# Recognition of arsenate reductase by an antibody Fv

The target was a bacterial arsenate reductase (glutaredoxin): MSDDTCLYFNPACSNCRGARDLLDERGVPVRIVEYLDERPGREELERLMGMLGIQDPREMMRSKEPQYAELGLATAGRDALLDAIVAHPILLQRPILVRGGRAIIARPPERLLELLAEDPAG

The starting Fv, numbered sequentially along each chain, was: VH: EVQLVESGAEVKKPGSSVKVSCKASGDTSEYPYYSWVRQAPGQGLEWMGGIIPILGYANYAQKFQGRVTITADESTSTAYMELSSLRSEDTAVYYCARDELRDSPSGDDFYVMDVWGQGTTVTVSS VL: QSALTQPASVSGSLGQSVTISCTGSSSDIGDDGYVSWYQQHPGKAPNLMIYDDNRASGVSNRFSGSKSGNTASLTISGLQAEDEADYYCSSFNSKRIHVFGGGTKLTVL

This is the structural model for those sequences.
Amino acid sequence: MSDDTCLYFNPACSNCRGARDLLDERGVPVRIVEYLDERPGREELERLMGMLGIQDPREMMRSKEPQYAELGLATAGRDALLDAIVAHPILLQRPILVRGGRAIIARPPERLLELLAEDPAG
Amino acid sequence: EVQLVESGAEVKKPGSSVKVSCKASGDTSEYPYYSWVRQAPGQGLEWMGGIIPILGYANYAQKFQGRVTITADESTSTAYMELSSLRSEDTAVYYCARDELRDSPSGDDFYVMDVWGQGTTVTVSS
Amino acid sequence: QSALTQPASVSGSLGQSVTISCTGSSSDIGDDGYVSWYQQHPGKAPNLMIYDDNRASGVSNRFSGSKSGNTASLTISGLQAEDEADYYCSSFNSKRIHVFGGGTKLTVL
């Protein structure tokens, strides 16, 4: 890949489609990661946290999903949270744009413009 | 509580431009979004476009692409809509509105225009 | 030539119910469109009443919204004189832009 740009994507999500469309409008090549199928593992999720600059996995999670309440994730420890995302990828917040060793949760999708305005270091 | 106050009424000649302002107060959103909607006399509402000031991102309805420019000044919490090459059919009330991000049951986000300015009457006559 | 189609007018008597329809394409209303309803009294700015199937803050439970396929509906029960107004549907559509219906004048008889 000539650039380390990828978008964590769910085709059923309008925010994801909005982010993809905006990247296309701006001529930004991007690798689409359909994370429900590609299922990120523990190491990948930890890299995402680092690139997002977050310490609590809940900051990249969808608290409204049934699994969040069913697994008691509001009070769970870090390892349990990451294991839950591995087991249930729907728990991962989307879209996530990764570029040049940094990441942003693009909600609203236009937020991705903050990452494009920088020249990410690889 | 968000409030929007628009600039005063304007009378313009065909071929000129108009710039309407919308001053926001009380908006604590991290990424405030403001829309412009117009209404010609006896006609319906038309969305013209909107802006996220902190991102400098504006988008436009296809009908107005090329004639409308939406900008903002973050230091004064003011959005602007400029419509060029005015014609008599541009006579309308121009509203600014604040878009609020809402969640859907499916977990998607969508915008609604939950706060509106009082409207600015623009009259284009020769 | 509004993106969304509404009847030009509807009427009902005090205390009755009326339903205003809003029809559009699958991209404007279908699975990815989110319909809102605005009330506008003469000389006033529009006022948000319904977003998706939720009432805006302070809106009477006489107002309800629903959607089936590519048609959204606003139902007003227990009609009151002050409900006489213009009603607009809008959609935040699959392209994440706003589109409006042509509006419906509600007359309370």

Nothing was measured in a laboratory: every structure and outcome here was a computational prediction.

## The contacts around target P109 to E114

The first step was heavy-chain Y57→I, in CDR-H2, where the tyrosine lay against target L22, E110 and L113. Relative to the running best, then the starting design, the change made a far poorer predicted binder. The complex could no longer be modelled with confidence. Isoleucine is hydrophobic, but probably could not cover these helical residues as a broad, flat ring did.

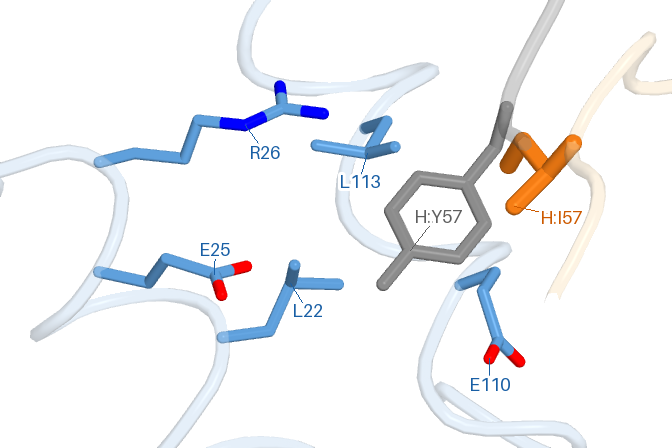
Heavy-chain Y57→I near target L22, E110 and L113, with the old side chain gray, the new one orange and target residues blue. Only one of the repeated predictions is pictured each time, with dashes for its possible hydrogen bonds; some don't hold up in repeat predictions, and the text doesn't count them.

Light-chain R96→G, in CDR-L3, replaced an arginine that hydrogen-bonded to target N15 and rested on target P109. Engineered into the running best, it greatly loosened predicted binding. No reliable binding mode emerged. Glycine has no side chain to reach the target, and it may also have made the loop more flexible.

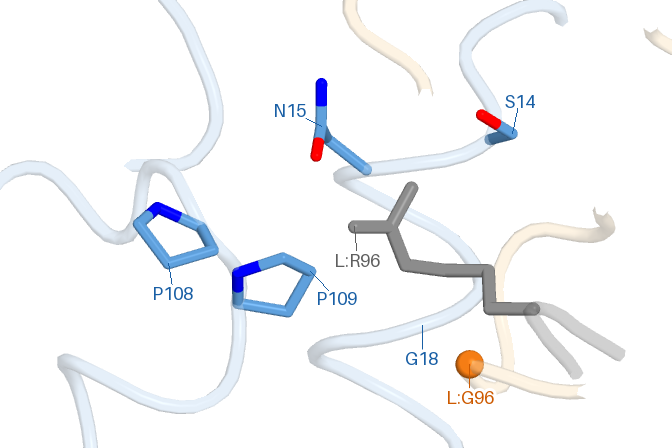
Light-chain R96→G, laid onto the earlier design's pose, near target N15, P108 and P109.

Heavy-chain Y31→A, in CDR-H1, replaced a tyrosine that both packed against and hydrogen-bonded to target R111 and E114. The computed binding outlook was strongly negative. The Fv's placement became uncertain, plausibly because alanine offered this charged patch neither a ring nor a hydroxyl.

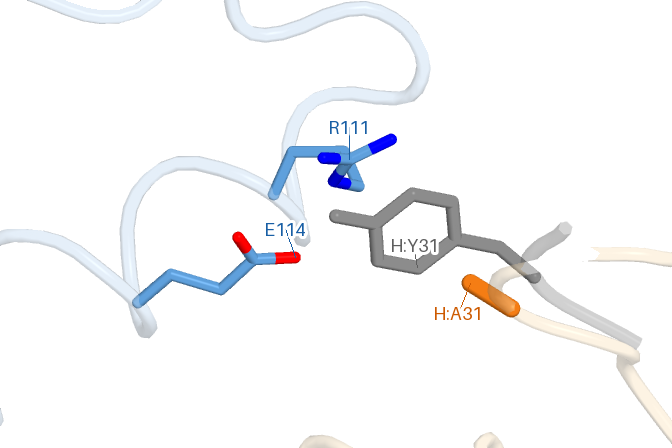
Heavy-chain Y31→A beside target R111 and E114.

Heavy-chain Y57→L returned to the ring lying on target L22, E110 and L113. It was flagged for a large predicted loss of affinity, and the starting design remained the running best. Again there was no dependable model of the complex. With leucine faring like isoleucine, hydrophobicity alone seemed insufficient here.

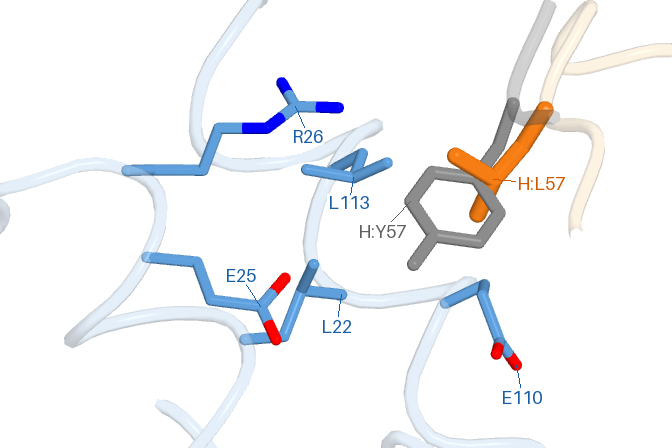
Heavy-chain Y57→L near target L22, E110 and L113.

## The CDR-H3 loop and its neighbours

The next step combined heavy-chain I54→K in CDR-H2 with heavy-chain D103→E in CDR-H3. The isoleucine had no persistent target contact, while the aspartate formed a salt bridge with target K64. The pair was predicted to be favorable and became the running best.

Heavy-chain K54 only grazed target E114, whereas heavy-chain E103 bridged to both target K64 and R107. Heavy-chain D109 gained packing and a backbone hydrogen bond with target N15, which lost its hydrogen bond to light-chain R96. Glutamate's extra methylene may have brought both basic residues within reach, although neither change was tried alone.

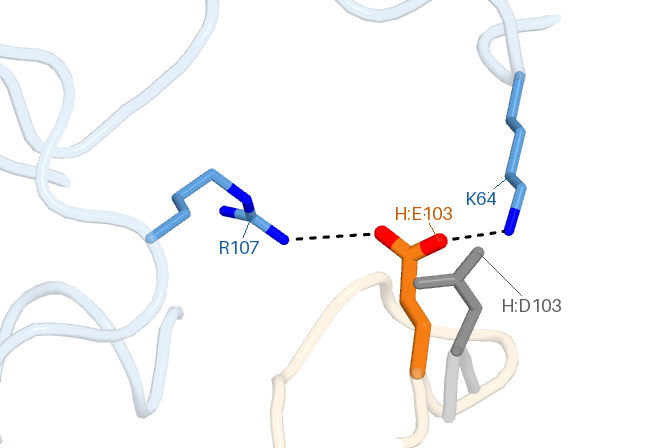
Heavy-chain D103→E with target K64 and R107.

Light-chain I97→V shortened a CDR-L3 residue that made no lasting contact with the target. Relative to the running best, it gave a roughly equivalent predicted binder and was not kept. Valine also stayed clear of the target, which probably explained the indifference.

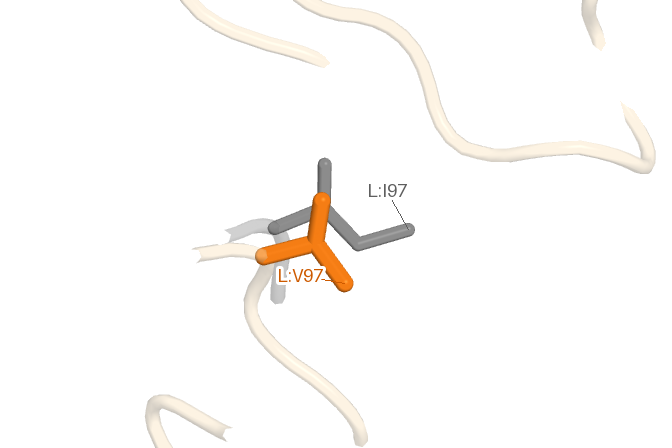
Light-chain I97→V, with no target residue close enough to be drawn.

Heavy-chain I52→Y and Y111→V came together. The isoleucine had packed against target E110, and the tyrosine had brushed target P108. Built into the running best, the pair loosened modelled binding severely and was dropped.

Heavy-chain Y52 lay against target P108 and E110 and hydrogen-bonded to the latter, while heavy-chain V111 had no stable contact. Heavy-chain D108 gained packing on target C13, and light-chain R96 regained its bond to target N15. However, heavy-chain L101 left target P108, and heavy-chain D109 lost its backbone bond to target N15. The new ring may have crowded CDR-H3, or the valine may have supported that loop less well.

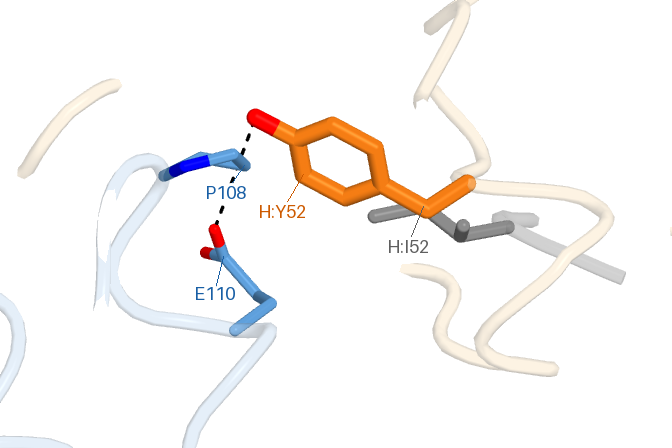
Heavy-chain I52→Y beside target P108 and E110.

Heavy-chain E103→D was paired with light-chain R96→K. In the running best, the glutamate bridged to target K64 and R107, while the arginine rested on target P109 and formed a salt bridge with target E110. The predicted outlook for binding was sharply negative, and the Fv could not be placed reliably. Both charges were conserved, so reach or shape probably mattered, but the loss could not be assigned to either change.

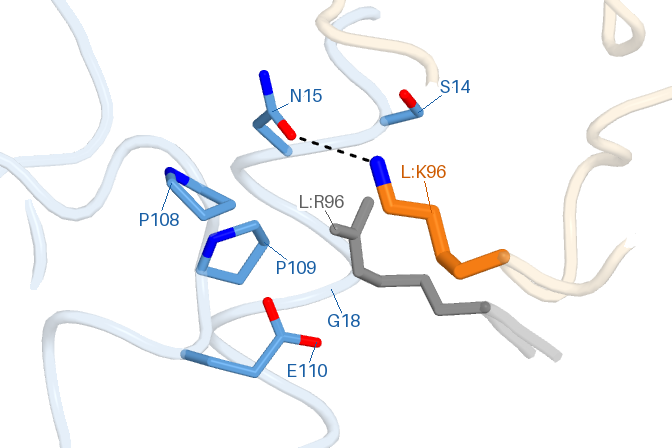
Light-chain R96→K near target N15, P109 and E110.

Heavy-chain G107→S and D108→Y altered adjacent CDR-H3 residues. The glycine had a backbone hydrogen bond to target R107, and the aspartate packed against target S14 and hydrogen-bonded to it, including to its backbone. The pair was computed to be highly unfavorable and was not retained.

The Fv shifted, leaving heavy-chain S107 in glancing contact with target R94 and heavy-chain Y108 against target A12. Heavy-chain L101 lost target P108, heavy-chain D109 lost its backbone bond to target N15, and light-chain R96 traded its salt bridge with target E110 for a hydrogen bond to target N15. Perhaps this turn could not take the added bulk, though either change might have been responsible.

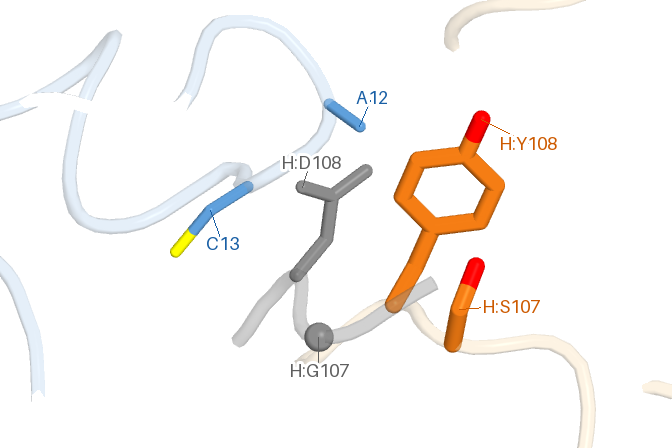
Heavy-chain G107→S and D108→Y near target A12 and C13, with the old binder laid onto the new pose.

## The side chains facing target R107 to L113

Light-chain R96→S put a small polar residue in place of the arginine that met target P109 and E110. Compared with the running best, the variant was a much poorer predicted binder. It gave no trustworthy arrangement of the complex, presumably because serine had neither the length for the packing nor the charge for the salt bridge.

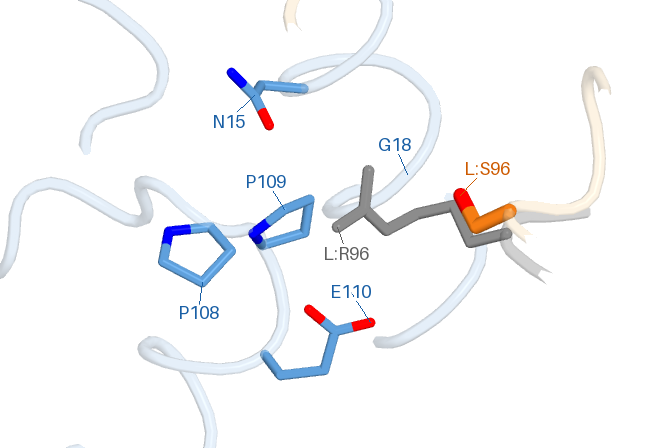
Light-chain R96→S near target N15, P109 and E110.

Heavy-chain Y57→F removed the hydroxyl from a ring that now rested on target E110 and L113. Introduced into the running best, it roughly preserved predicted binding and was not adopted. Phenylalanine kept the same contacts. Set beside isoleucine and leucine, this suggested that the aromatic ring mattered and the hydroxyl was dispensable.

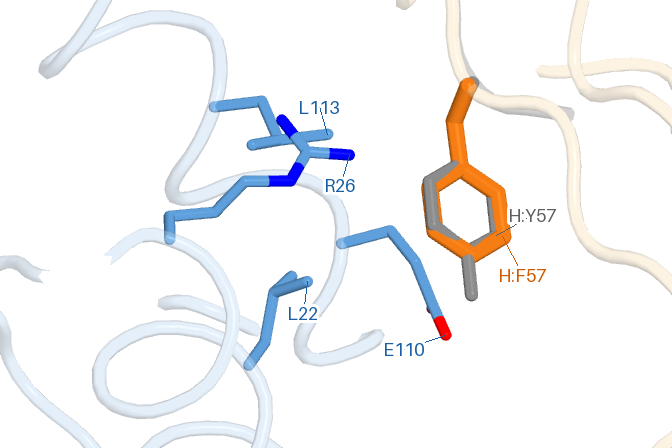
Heavy-chain Y57→F near target L22, E110 and L113.

Heavy-chain E103→Y replaced the carboxylate that paired with target K64 and R107. The modelled binding outlook was negative, so glutamate stayed. Tyrosine only skimmed target R107, and the loss of the salt bridges was the likely cost.

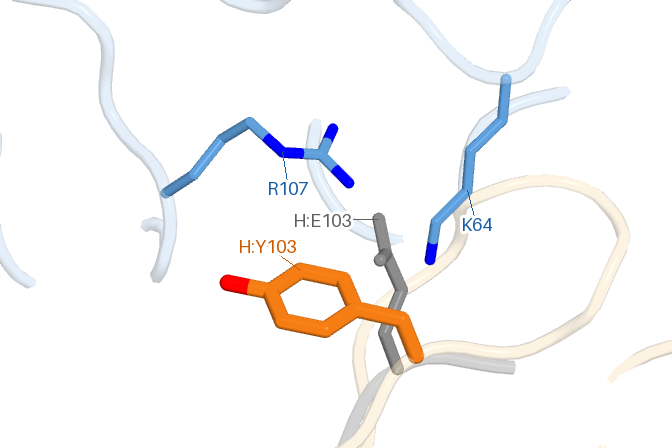
Heavy-chain E103→Y with target K64 and R107.

Heavy-chain D109→L replaced another CDR-H3 carboxylate. This one formed a salt bridge with target R107 and met target N15 through packing and both backbone and side-chain hydrogen bonds. The change was flagged for a predicted gain in affinity and entered the running best.

Leucine kept the backbone bond and packed against target N15, R107 and P108, although heavy-chain D108 lost its packing on target S14 and its bond to that residue's backbone. A proline ring and the stem of an arginine offer nonpolar surface, and covering it apparently outweighed the polar contacts given up.

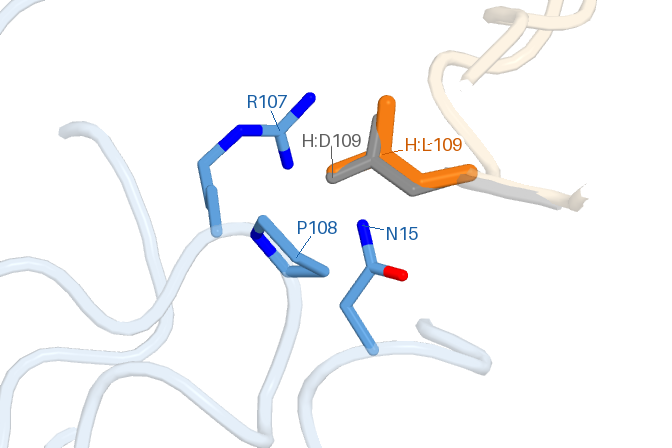
Heavy-chain D109→L among target N15, R107 and P108.

## The heavy-chain loops and CDR-L3

Heavy-chain Y33→M changed a CDR-H1 residue with no sustained target contact. It was predicted to be favorable and was carried into the running best. Methionine did not engage the target either, but contacts moved elsewhere. Heavy-chain Y57 regained target L22, heavy-chain S106 made a backbone hydrogen bond to target R62, and heavy-chain D108 packed against target N15. That asparagine lost a backbone bond from heavy-chain G107 and packing from heavy-chain L109. The effect seemed indirect, perhaps a resettling of the loops around a more flexible side chain.

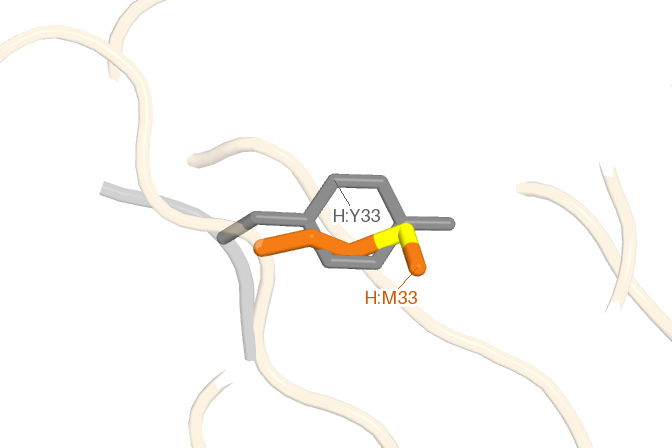
Heavy-chain Y33→M, with no target residue near enough to be drawn.

Heavy-chain Y111→H altered a CDR-H3 ring in light contact with target P108 and E110. Relative to the running best, it made a poorer predicted binder and was set aside. Histidine held no target contact, and packing was lost between heavy-chain Y57 and target L22, heavy-chain D108 and target N15, and light-chain D32 and target S14. The larger ring may have braced the surrounding loops.

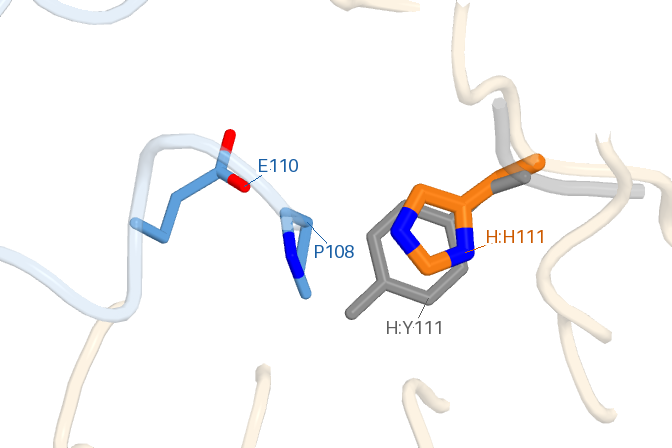
Heavy-chain Y111→H near target P108 and E110.

Light-chain R96→G was tried again, now with the arginine lying against target P109 and E110 and salt-bridged to the latter. Engineered into this running best, it greatly weakened computed binding and was rejected. Glycine made no lasting contact. Light-chain D32 and Y34 lost their hold on target S14, and packing on target N15 passed from heavy-chain D108 to L109. The arginine appeared to help seat the light chain as well as making contacts of its own.

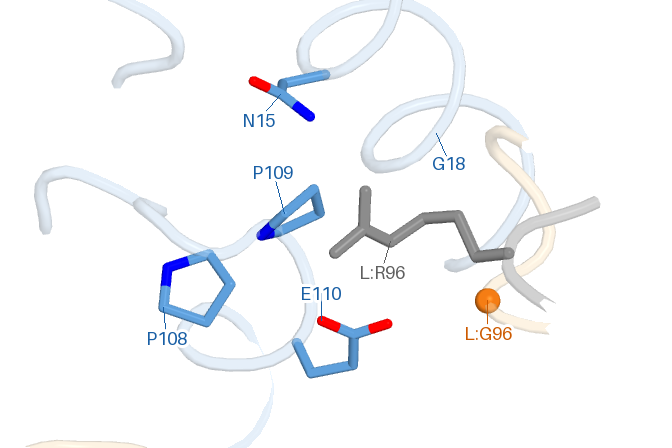
Light-chain R96→G near target N15, P109 and E110.

Light-chain I97→V also recurred, at a position still without a regular partner on the target. The expected binding outlook was neutral, and isoleucine stayed. Valine again made no stable contact, so the missing carbon probably mattered little.

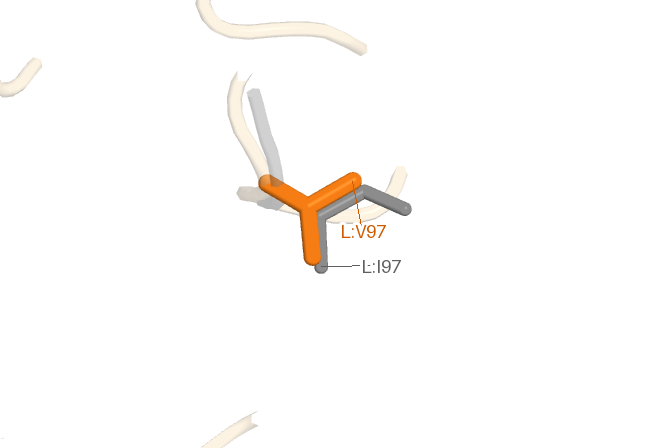
Light-chain I97→V, with no target residue within drawing distance.

## The interface as a whole

The best design overall carried heavy-chain Y33→M, I54→K, D103→E and D109→L. It was predicted to bind far better than the starting design, with a confidently modelled interface.

Its sequence was: VH: EVQLVESGAEVKKPGSSVKVSCKASGDTSEYPMYSWVRQAPGQGLEWMGGIIPKLGYANYAQKFQGRVTITADESTSTAYMELSSLRSEDTAVYYCARDELRESPSGDLFYVMDVWGQGTTVTVSS VL: QSALTQPASVSGSLGQSVTISCTGSSSDIGDDGYVSWYQQHPGKAPNLMIYDDNRASGVSNRFSGSKSGNTASLTISGLQAEDEADYYCSSFNSKRIHVFGGGTKLTVL

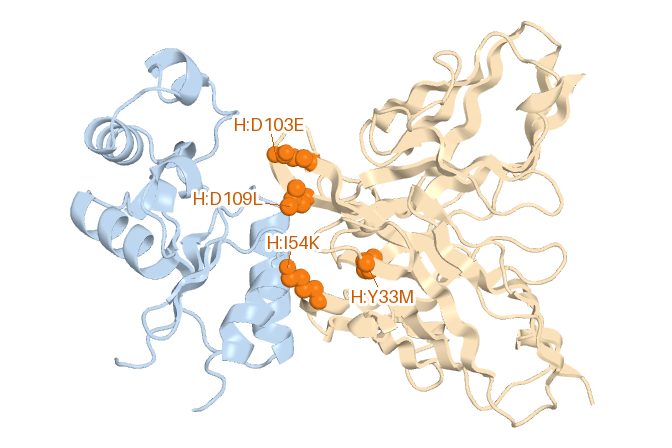
The whole final complex, with the target pale blue, the binder pale orange and the side chains that differ from the start as orange spheres.

Along the target's helical surface, the predictions favored tyrosine at heavy-chain 31 against target R111 and E114, tyrosine or phenylalanine at heavy-chain 57 against target E110 and L113, and arginine at light-chain 96 against target P109 and E110. In CDR-H3, they favored glutamate at heavy-chain 103 to pair with target K64 and R107, and leucine over aspartate at heavy-chain 109 to cover target R107 and P108. The same target arginine thus served as both a charged partner and a packing surface. Methionine at heavy-chain 33 and tyrosine at heavy-chain 111 were preferred despite little or no direct contact, probably for their influence on the loops.

The predictions disfavored alanine at heavy-chain 31, aliphatic side chains at heavy-chain 57, tyrosine at heavy-chain 103 and small residues at light-chain 96. On the weaker evidence of paired changes, they also argued against lysine at light-chain 96 and added bulk at heavy-chain I52, G107 and D108.